# A nanobody against a putative thioesterase

The target was a putative thioesterase from Actinomycetes. Its binding site joined two loop segments, one rich in nonpolar side chains and one acidic, with the edges of a helix and a strand. All structures and outcomes here were computed, and none was measured.

Target sequence: MTKLVCLHHAGGNTSVFRQWAQYAPPGLELMPVALPTSSNSGRSRLHRSTEELIPALAADLERDVGDDFVLFGKSMGGLLAYLLTRHFEQHSARRPKVLAIAAFGAPHVPWGDFAAGHDDDALMTRLHAIGGIPDWLIQHPSWVRPFLGLMRDDARMCAEYRHIPQELPLSVPVRVFAGDRDPLVPRDAFDRWGEVGEDVKVTFLRGGHYLVSEDFGLLRQAIFSLALHGRPPACSIPTVKSSAAQPGSSSISPSVAADQGRVDQSCRQL

Starting nanobody, 113 residues: DVQLQASGGGSVQAGGSLRLSCVASQNISGFRTMGWYRQVPGSQRERVALIFFDKTYYAGSVEGRFTISRDNAKNSIYLQMNNLKPEDSAVYYCRALGDDDYWGQGTQVTVSS

The predicted pose of the binder on its target:
């Protein structure tokens, strides 16, 4: 049983992966991660920095993951998944088979606080414009406003992250998935993932920053295929390098097997 | 399709030396990642030595004893292994990573105490 550890975006929770659980094939177990909160209401984070959060999450995961697991993170969750992978490489005999990242640029490329300088109404408008709040929910601002504190805490934690140069590139394979219309992460930030891991591949999918509001099926299929086929290869996995990505009409198209609608071409059979 | 042929393994007494070679069937000058990995049965494959862009990296357990090198003219990478220990016994695999990920078939290294 392969475990897929799922880390949500800023302001999210484990429910963002609820629909994915419906499609989980045999042999794959989803493990959505809840970030600790400091109150029974769940409206503030227990940890304010990645330096506090990552050891706590790693300790919990070390109890619960077996030897066969993948770390996946989207947006903020991508930063957390990267930092967890570094933590496991430094402090544990156990490693994820693959680090999967969606909609997060390379950790050494600086980024700002998406929420800073915006009152609650402005922040909700910004989140809606990029797909972070769905149409049906934005019409009920009283339902959203109580949870903007979590969004602000998470955004601040990401913006205050200070990358420490690493002596060694990651040995764990890294697979990055980017929306071809992501308005928040520049394309070169995705490309620079190749500087932090020995085995990095970047795939562009049709979609924006959240990838779930436009075509979450492609991301889900890619991540599930990656998790199920992540054993050490005797074969090559198709690579979409950022600078050499396949030409498309208006953007770089993701790699998809044309005959089956598969998201990634798996290893060629030996 | 790139084929990697690893050779140079064998049996040696502790304290001895071996030099592993890995010859590619095609030009490898464009690969940014090339390396040597090892595996003991029942364990995960372990990174031993890596050429990453223009820098070399080593596992702590082999630092100062092993040297990775690359000869683009011969489409080859090498691993010079000195002061071998019984803990170094494993199957050693070379790797070249570009658009695709290529592995050699492995060569056995056995170090007797």
């Amino acid at each position: 049983m392969t475990k897929l550890v799922c880390l949500h975006h800023a302001g999210g929770n484990t429910s963002v992966f609820r629909q994915w659980a419906q499609y989980a094939p045999p042999g794959l177990e989803l493990m959505p991660v809840a970030l600790p909160t400091s109150s029974n209401s769940g409206r503030s984070r227990l940890h304010r920095s990645t330096e506090e959060l990552i050891p706590a999450l790693a300790a919990d995961l070390e109890r619960d993951v077996g030897d066969d697991f993948v770390l996946f993170g989207k947006s903020m969750g991508g930063l957390l998944a990267y930092l967890l992978t570094r933590h496991f490489e430094q402090h544990s005999a156990r490693r994820p088979k693959v680090l999967a990242i969606a909609a997060f640029g390379a950790p050494h490329v600086p980024w700002g606080d998406f929420a800073a300088g915006h009152d609650d109404d402005a922040l909700m408008t910004r989140l809606h414009a990029i797909g972070g709040i769905p149409d049906w929910l934005i019409q009920h601002p009283s339902w959203v406003r109580p949870f903007l504190g979590l969004m602000r805490d998470d955004a601040r934690m990401c913006a205050e992250y200070r990358h420490i140069p690493q002596e060694l590139p990651l040995s764990v394979p890294v697979r990055v998935f980017a929306g071809d219309r992501d308005p928040l992460v520049p394309r070169d930030a995705f490309d620079r993932w190749g500087e932090v891991g020995e085995d990095v591949k970047v795939t562009f999918l049709r979609g924006g920053h959240y990838l779930v509001s436009e075509d979450f099926g492609l991301l889900r299929q890619a991540i599930f295929s990656l998790a199920l086929h992540g054993r050490p290869p005797a074969c090559s996995i198709p690579t979409v390098k950022s600078s050499a990505a396949q030409p498309g009409s208006s953007s770089i198209s993701p790699s998809v097997a044309a005959d089956q609608g598969r998201v990634d071409q798996s290893c060629r059979q030996l | 399709d790139v084929q990697l042929q690893a050779s140079g393994g064998g049996s040696v007494q502790a304290g001895g030396s071996l030099r592993l070679s890995c010859v590619a069937s095609q030009n490898i000058s464009g690969f940014r990642t090339m390396g040597w990995y090892r595996q003991v049965p029942g364990s995960q494959r372990e990174r031993v030595a890596l050429i990453f862009f223009d820098k070399t990296y080593y596992a702590g357990s082999v630092e100062g004893r092993f040297t990775i090198s690359r000869d683009n003219a011969k489409n080859s990478i090498y691993l010079q292994m000195n002061n071998l220990k019984p803990e170094d016994s494993a199957v050693y695999y070379c790797r070249a990573l570009g658009d695709d990920d290529y592995w050699g078939q492995g060569t056995q290294v056995t170090v007797s105490s």

Numbering runs sequentially along each chain, without an antibody scheme. The site comprised target residues Glu167 to Ser171, Gly194, Glu195, Gly197 to Asp199, and Lys201. Initially, the binder's Leu50, Phe52 and Tyr57 gathered around the target's Pro169, while its Tyr37, Arg47 and Arg95 made polar contacts with the target's Glu198. Each trial mutated the template, meaning the best binder so far, and was judged against it.

## 1. Phe52Leu

Phe52Leu, in CDR2, was predicted to boost binding greatly and became the template. The phenyl ring had lain against the target's Pro169, Glu195, Gly197 and Glu198, whereas leucine touched only Pro169 and Glu195. The nanobody shifted, ending the salt bridge from its Arg95 to the target's Asp199, but also drawing its Asp101 away from that like charge. The smaller side chain probably allowed a more comfortable seating.

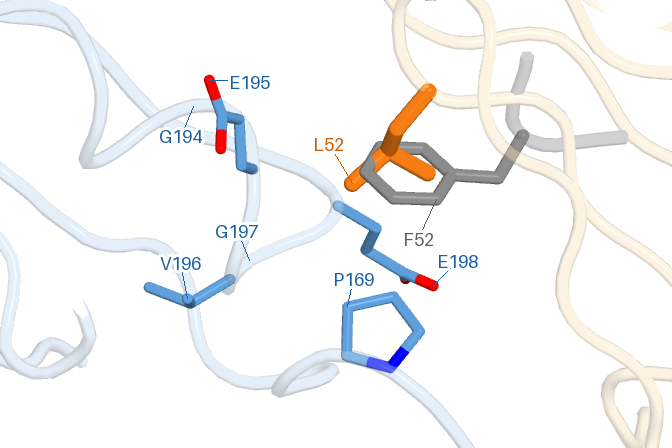
Phe52Leu beside target Pro169 and Gly194 to Glu198, with the old side chain gray, the new one orange and target residues blue. These views use one predicted model apiece and draw its polar contacts as dashes; the text goes by what most predictions agree on, which may be fewer bonds.

## 2. Thr33Asp/Asp99Ser

With Thr33Asp/Asp99Ser, the modelled interface deteriorated sharply, and no reliable binding position emerged. In the template, Thr33 of CDR1 hydrogen-bonded to the backbone of the target's Glu198, and Asp99 of CDR3 made a backbone hydrogen bond to its Lys201. An aspartate beside Glu198 would plausibly be repelled, though either mutation could have been responsible.

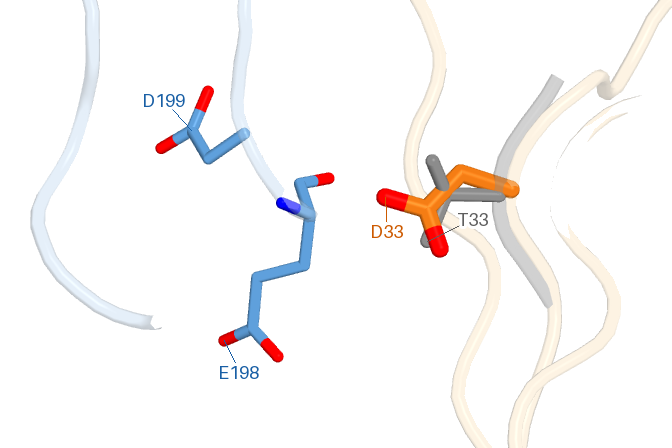
Thr33Asp near target Glu198 and Asp199, with the variant laid onto the template's pose.

## 3. Leu52Ile/Tyr58Arg

The CDR2 pair Leu52Ile/Tyr58Arg ranked about level with the template and was not kept. Isoleucine stayed on the target's Pro169 and exchanged Glu195 for Glu198, while the binder's Arg32 settled against the target's Val200. Arg58, like the tyrosine, only grazed the target's Glu167 and Leu168. Either aliphatic isomer seemed acceptable at position 52.

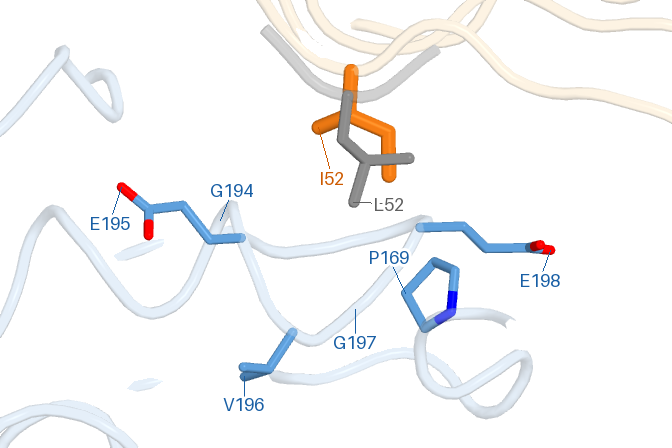
Leu52Ile with target Pro169 and Gly194 to Glu198.

## 4. Thr33Arg/Leu52Ile/Phe53Lys

Thr33Arg/Leu52Ile/Phe53Lys was predicted to weaken binding severely, leaving the complex without a well-defined arrangement. Isoleucine had just been tolerated, so suspicion fell on the others. Arginine might have been too long for threonine's place against the target's Glu198, despite its complementary charge, and lysine replaced a CDR2 ring resting on the target's Gly194 and Glu195.

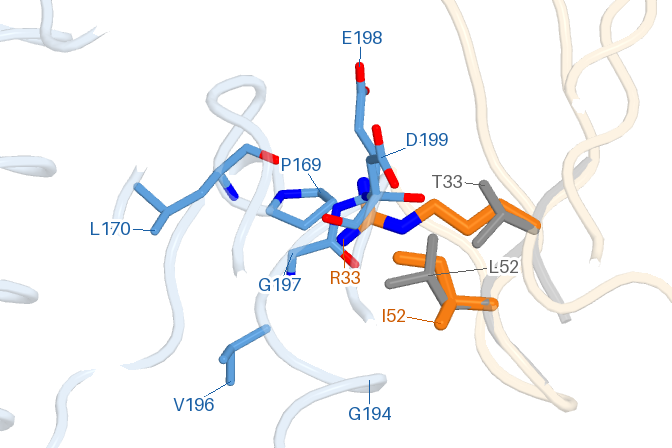
Thr33Arg and Leu52Ile, laid onto the template's pose, near target Pro169, Leu170, Gly194 and Val196 to Asp199.

## 5. Asp99Tyr

On its own, Asp99Tyr ranked far worse, and the nanobody could no longer be placed with confidence. Aspartate's link to the target's Lys201 was a backbone hydrogen bond, so the contacts did not readily explain this. The bulky ring, or the lost charge, may have disturbed CDR3.

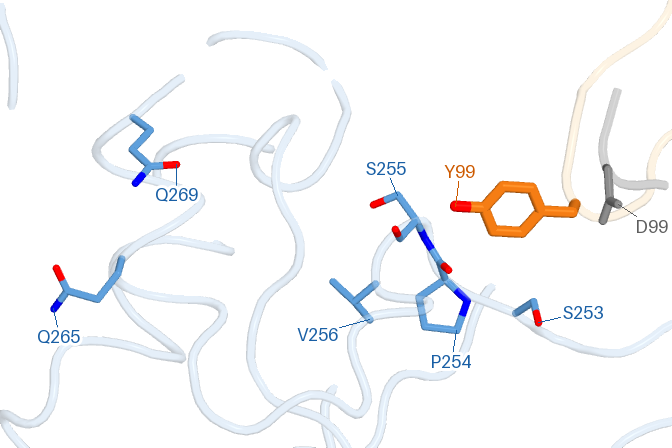
Asp99Tyr with target Ser253 to Val256, Gln265 and Gln269.

## 6. Tyr57Trp/Leu97Asn

Tyr57Trp/Leu97Asn was predicted to diminish binding. Tryptophan, in CDR2, kept the target's Pro169 and added Leu168, but traded a hydrogen bond to the Glu195 backbone for one to the Glu167 backbone. Asparagine, in CDR3, added a hydrogen bond to the target's Asp199, on which leucine had simply rested. The binder's Arg95 regained its salt bridge to Asp199, but its Asp101 also came close again, and that repulsion may have offset the gains.

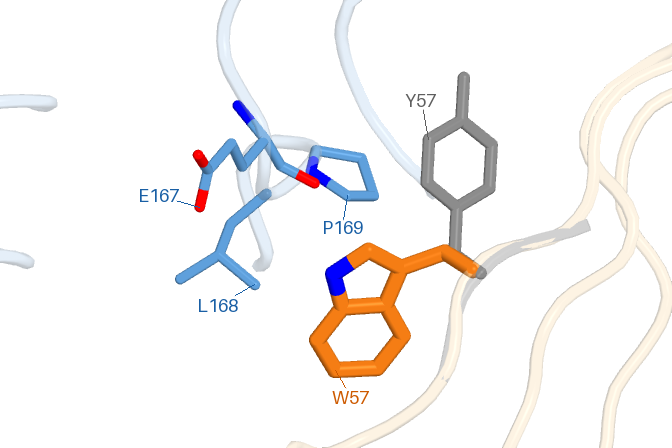
Tyr57Trp beside target Glu167, Leu168 and Pro169, with the old binder laid onto the new pose.

## 7. Tyr57Lys/Arg95Tyr

The modelled interface deteriorated drastically with Tyr57Lys/Arg95Tyr, which gave no dependable docking. The pair removed both an aromatic ring from the target's Pro169 and the CDR3 charge paired with its Glu198. Either loss could have sufficed.

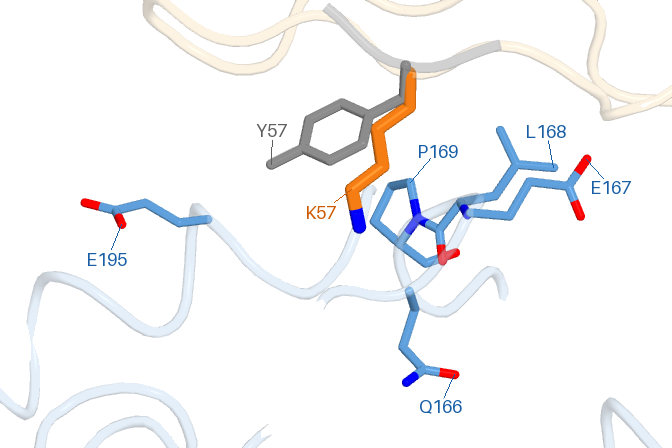
Tyr57Lys, laid onto the template's pose, near target Gln166 to Pro169 and Glu195.

## 8. Thr33Ser/Leu52Trp/Phe53Tyr

The Thr33Ser/Leu52Trp/Phe53Tyr variant was predicted to bind more weakly. Ser33 lost the hydrogen bond to the target's Glu198, and Tyr53 only brushed its Gly194. Trp52 spread over the target's Pro169, Gly197 and Glu198, much as the original phenylalanine had. The pose moved, and the salt bridge between binder Arg95 and target Asp199 returned. This fitted the idea that a large ring at 52 seats the nanobody less well, without isolating it.

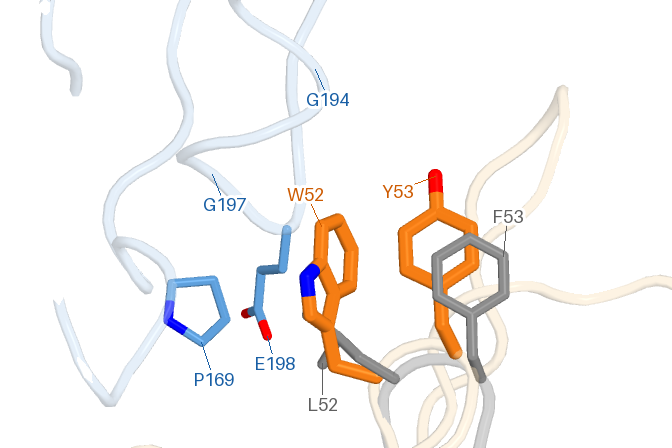
Leu52Trp and Phe53Tyr near target Pro169, Gly194, Gly197 and Glu198, with the old binder laid onto the new pose.

## 9. Leu97Tyr

Leu97Tyr ranked much worse. Tyrosine hydrogen-bonded to the target's Asp199 and reached its Lys201, both beyond what leucine had done. Meanwhile the binder's framework Arg47 left the target's Leu168 and Ser171 and leaned on Glu198. Accommodating the ring may have cost more across the interface than it earned locally.

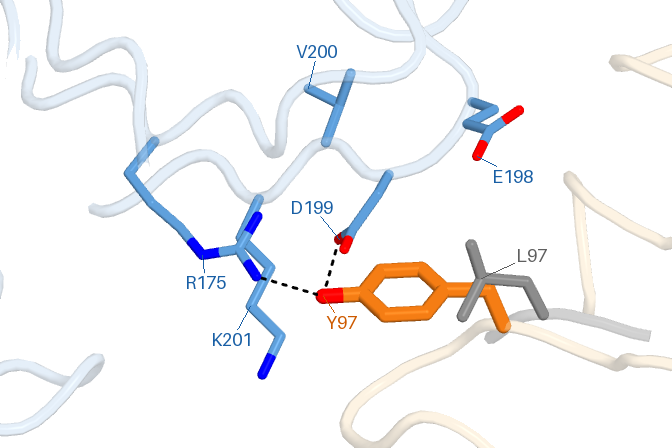
Leu97Tyr with target Arg175 and Glu198 to Lys201.

## 10. Arg32Lys/Phe53Leu

Arg32Lys/Phe53Leu was predicted to strengthen binding, and both mutations entered the template. In CDR1, Arg32 had skimmed the target's Val200, whereas lysine made no lasting contact. Leu53 sat more lightly on the target's Gly194 and Glu195 than phenylalanine had, and the binder's Arg47 came off the target's Leu168. Contacts only thinned, so they did not account for the gain.

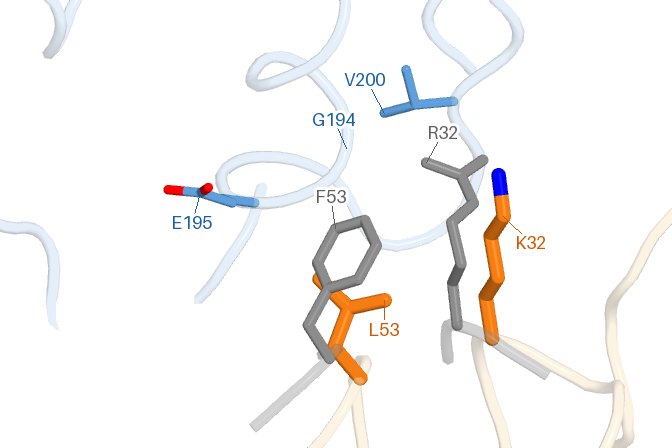
Phe53Leu and Arg32Lys with target Gly194, Glu195 and Val200.

## 11. Leu97Gln/Asp99Glu

Leu97Gln/Asp99Glu was predicted to diminish binding substantially. Glu99 preserved the backbone bond to the target's Lys201, and Gln97 gained a hydrogen bond to its Asp199, but the binder's Asp101 again approached that carboxylate. Every replacement for Leu97 had now bonded to Asp199 in a poorer design, suggesting that leucine's nonpolar fit mattered more, although only tyrosine was tested alone.

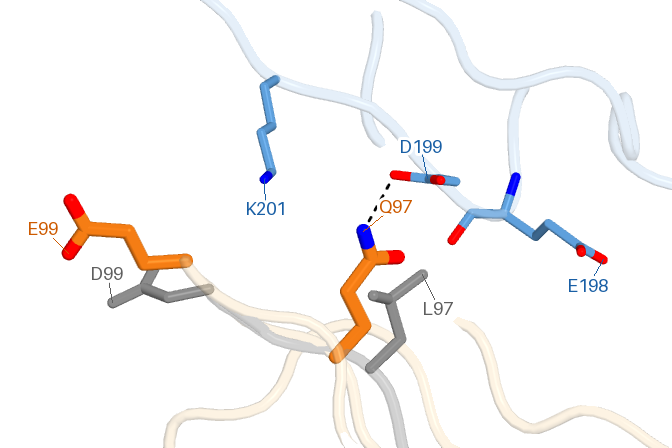
Leu97Gln and Asp99Glu beside target Glu198, Asp199 and Lys201.

## 12. Arg95Thr

Arg95Thr ranked far below the template and yielded no trustworthy pose. Short, neutral threonine could not reproduce arginine's salt bridge to the target's Glu198. As a lone mutation, it pointed to that charge pair as an anchor.

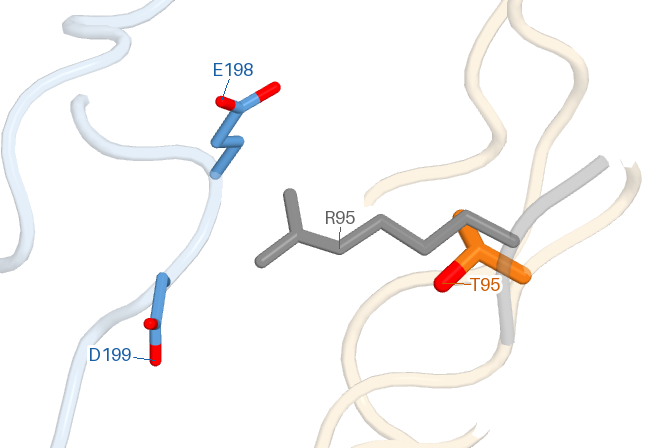
Arg95Thr near target Glu198 and Asp199.

## 13. Thr33Ile

Thr33Ile was predicted to weaken binding greatly, and the nanobody's placement became uncertain. Isoleucine lacked the hydroxyl available to bond with the target's Glu198 backbone, and it was also bulkier. This trial could not separate lost bonding from crowding.

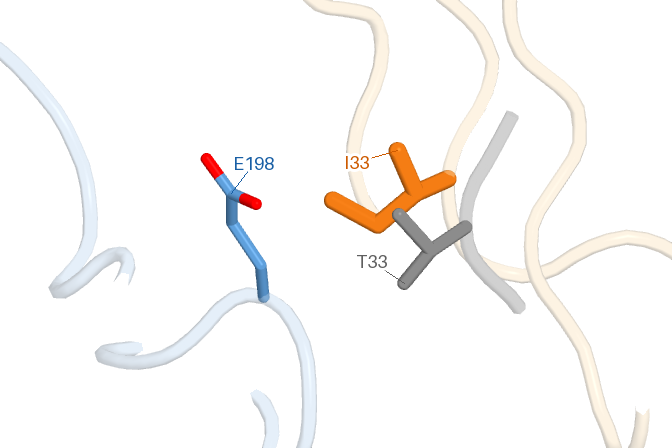
Thr33Ile beside target Glu198.

## 14. Gly30Arg/Thr33Ala/Met34Leu

With Gly30Arg/Thr33Ala/Met34Leu, all in CDR1, the modelled interface improved, and the mutations were kept. Positions 30 and 34 had no persistent target contact before or after. Ala33 gave up the hydrogen bond and scarcely met the target's Glu198. That bond was therefore dispensable here, making bulk the likelier problem with isoleucine, though no single mutation could be credited with the gain.

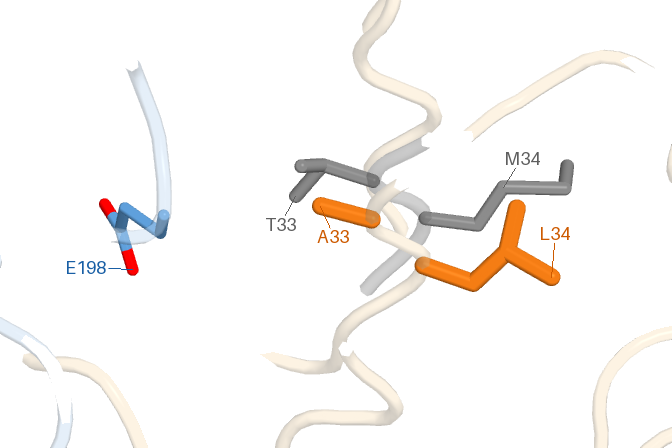
Thr33Ala and Met34Leu with target Glu198.

## What the target wants

The best design combined Gly30Arg/Arg32Lys/Thr33Ala/Met34Leu/Phe52Leu/Phe53Leu. It ranked far better than the start, with a confidently predicted interface.

Final sequence: DVQLQASGGGSVQAGGSLRLSCVASQNISRFKALGWYRQVPGSQRERVALILLDKTYYAGSVEGRFTISRDNAKNSIYLQMNNLKPEDSAVYYCRALGDDDYWGQGTQVTVSS

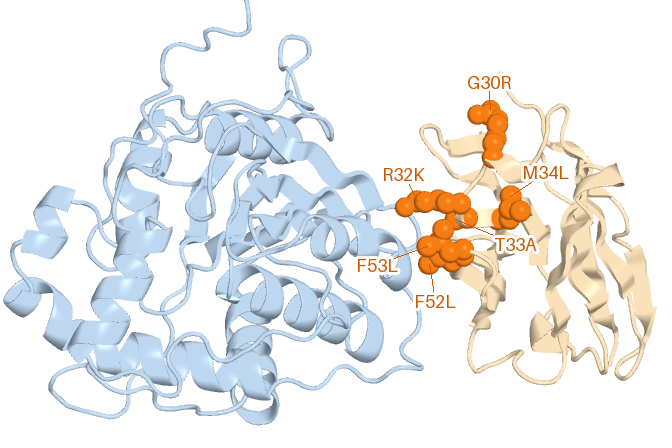
The final complex, with the target pale blue, the binder pale orange and side chains that differ from the start as orange spheres.

The predictions favored a binder that surrounded the target's Glu198 with salt bridges from Arg95 and Arg47 and a hydrogen bond from Tyr37, although the last two residues were never varied. Over the target's Pro169 they favored nonpolar cover from Leu50, Tyr57 and a medium aliphatic residue at 52. The binder's Leu53 suited the target's Glu195, Leu97 suited Asp199, and Asp99 was best retained beside Lys201.

They argued against losing Arg95, against aromatic bulk at binder positions 52, 97 and 99, and against large or charged residues at 33, where a small side chain sufficed. Extra polar contacts with the target's Asp199 never accompanied a predicted gain, and the favored designs kept the binder's Asp101 away from it.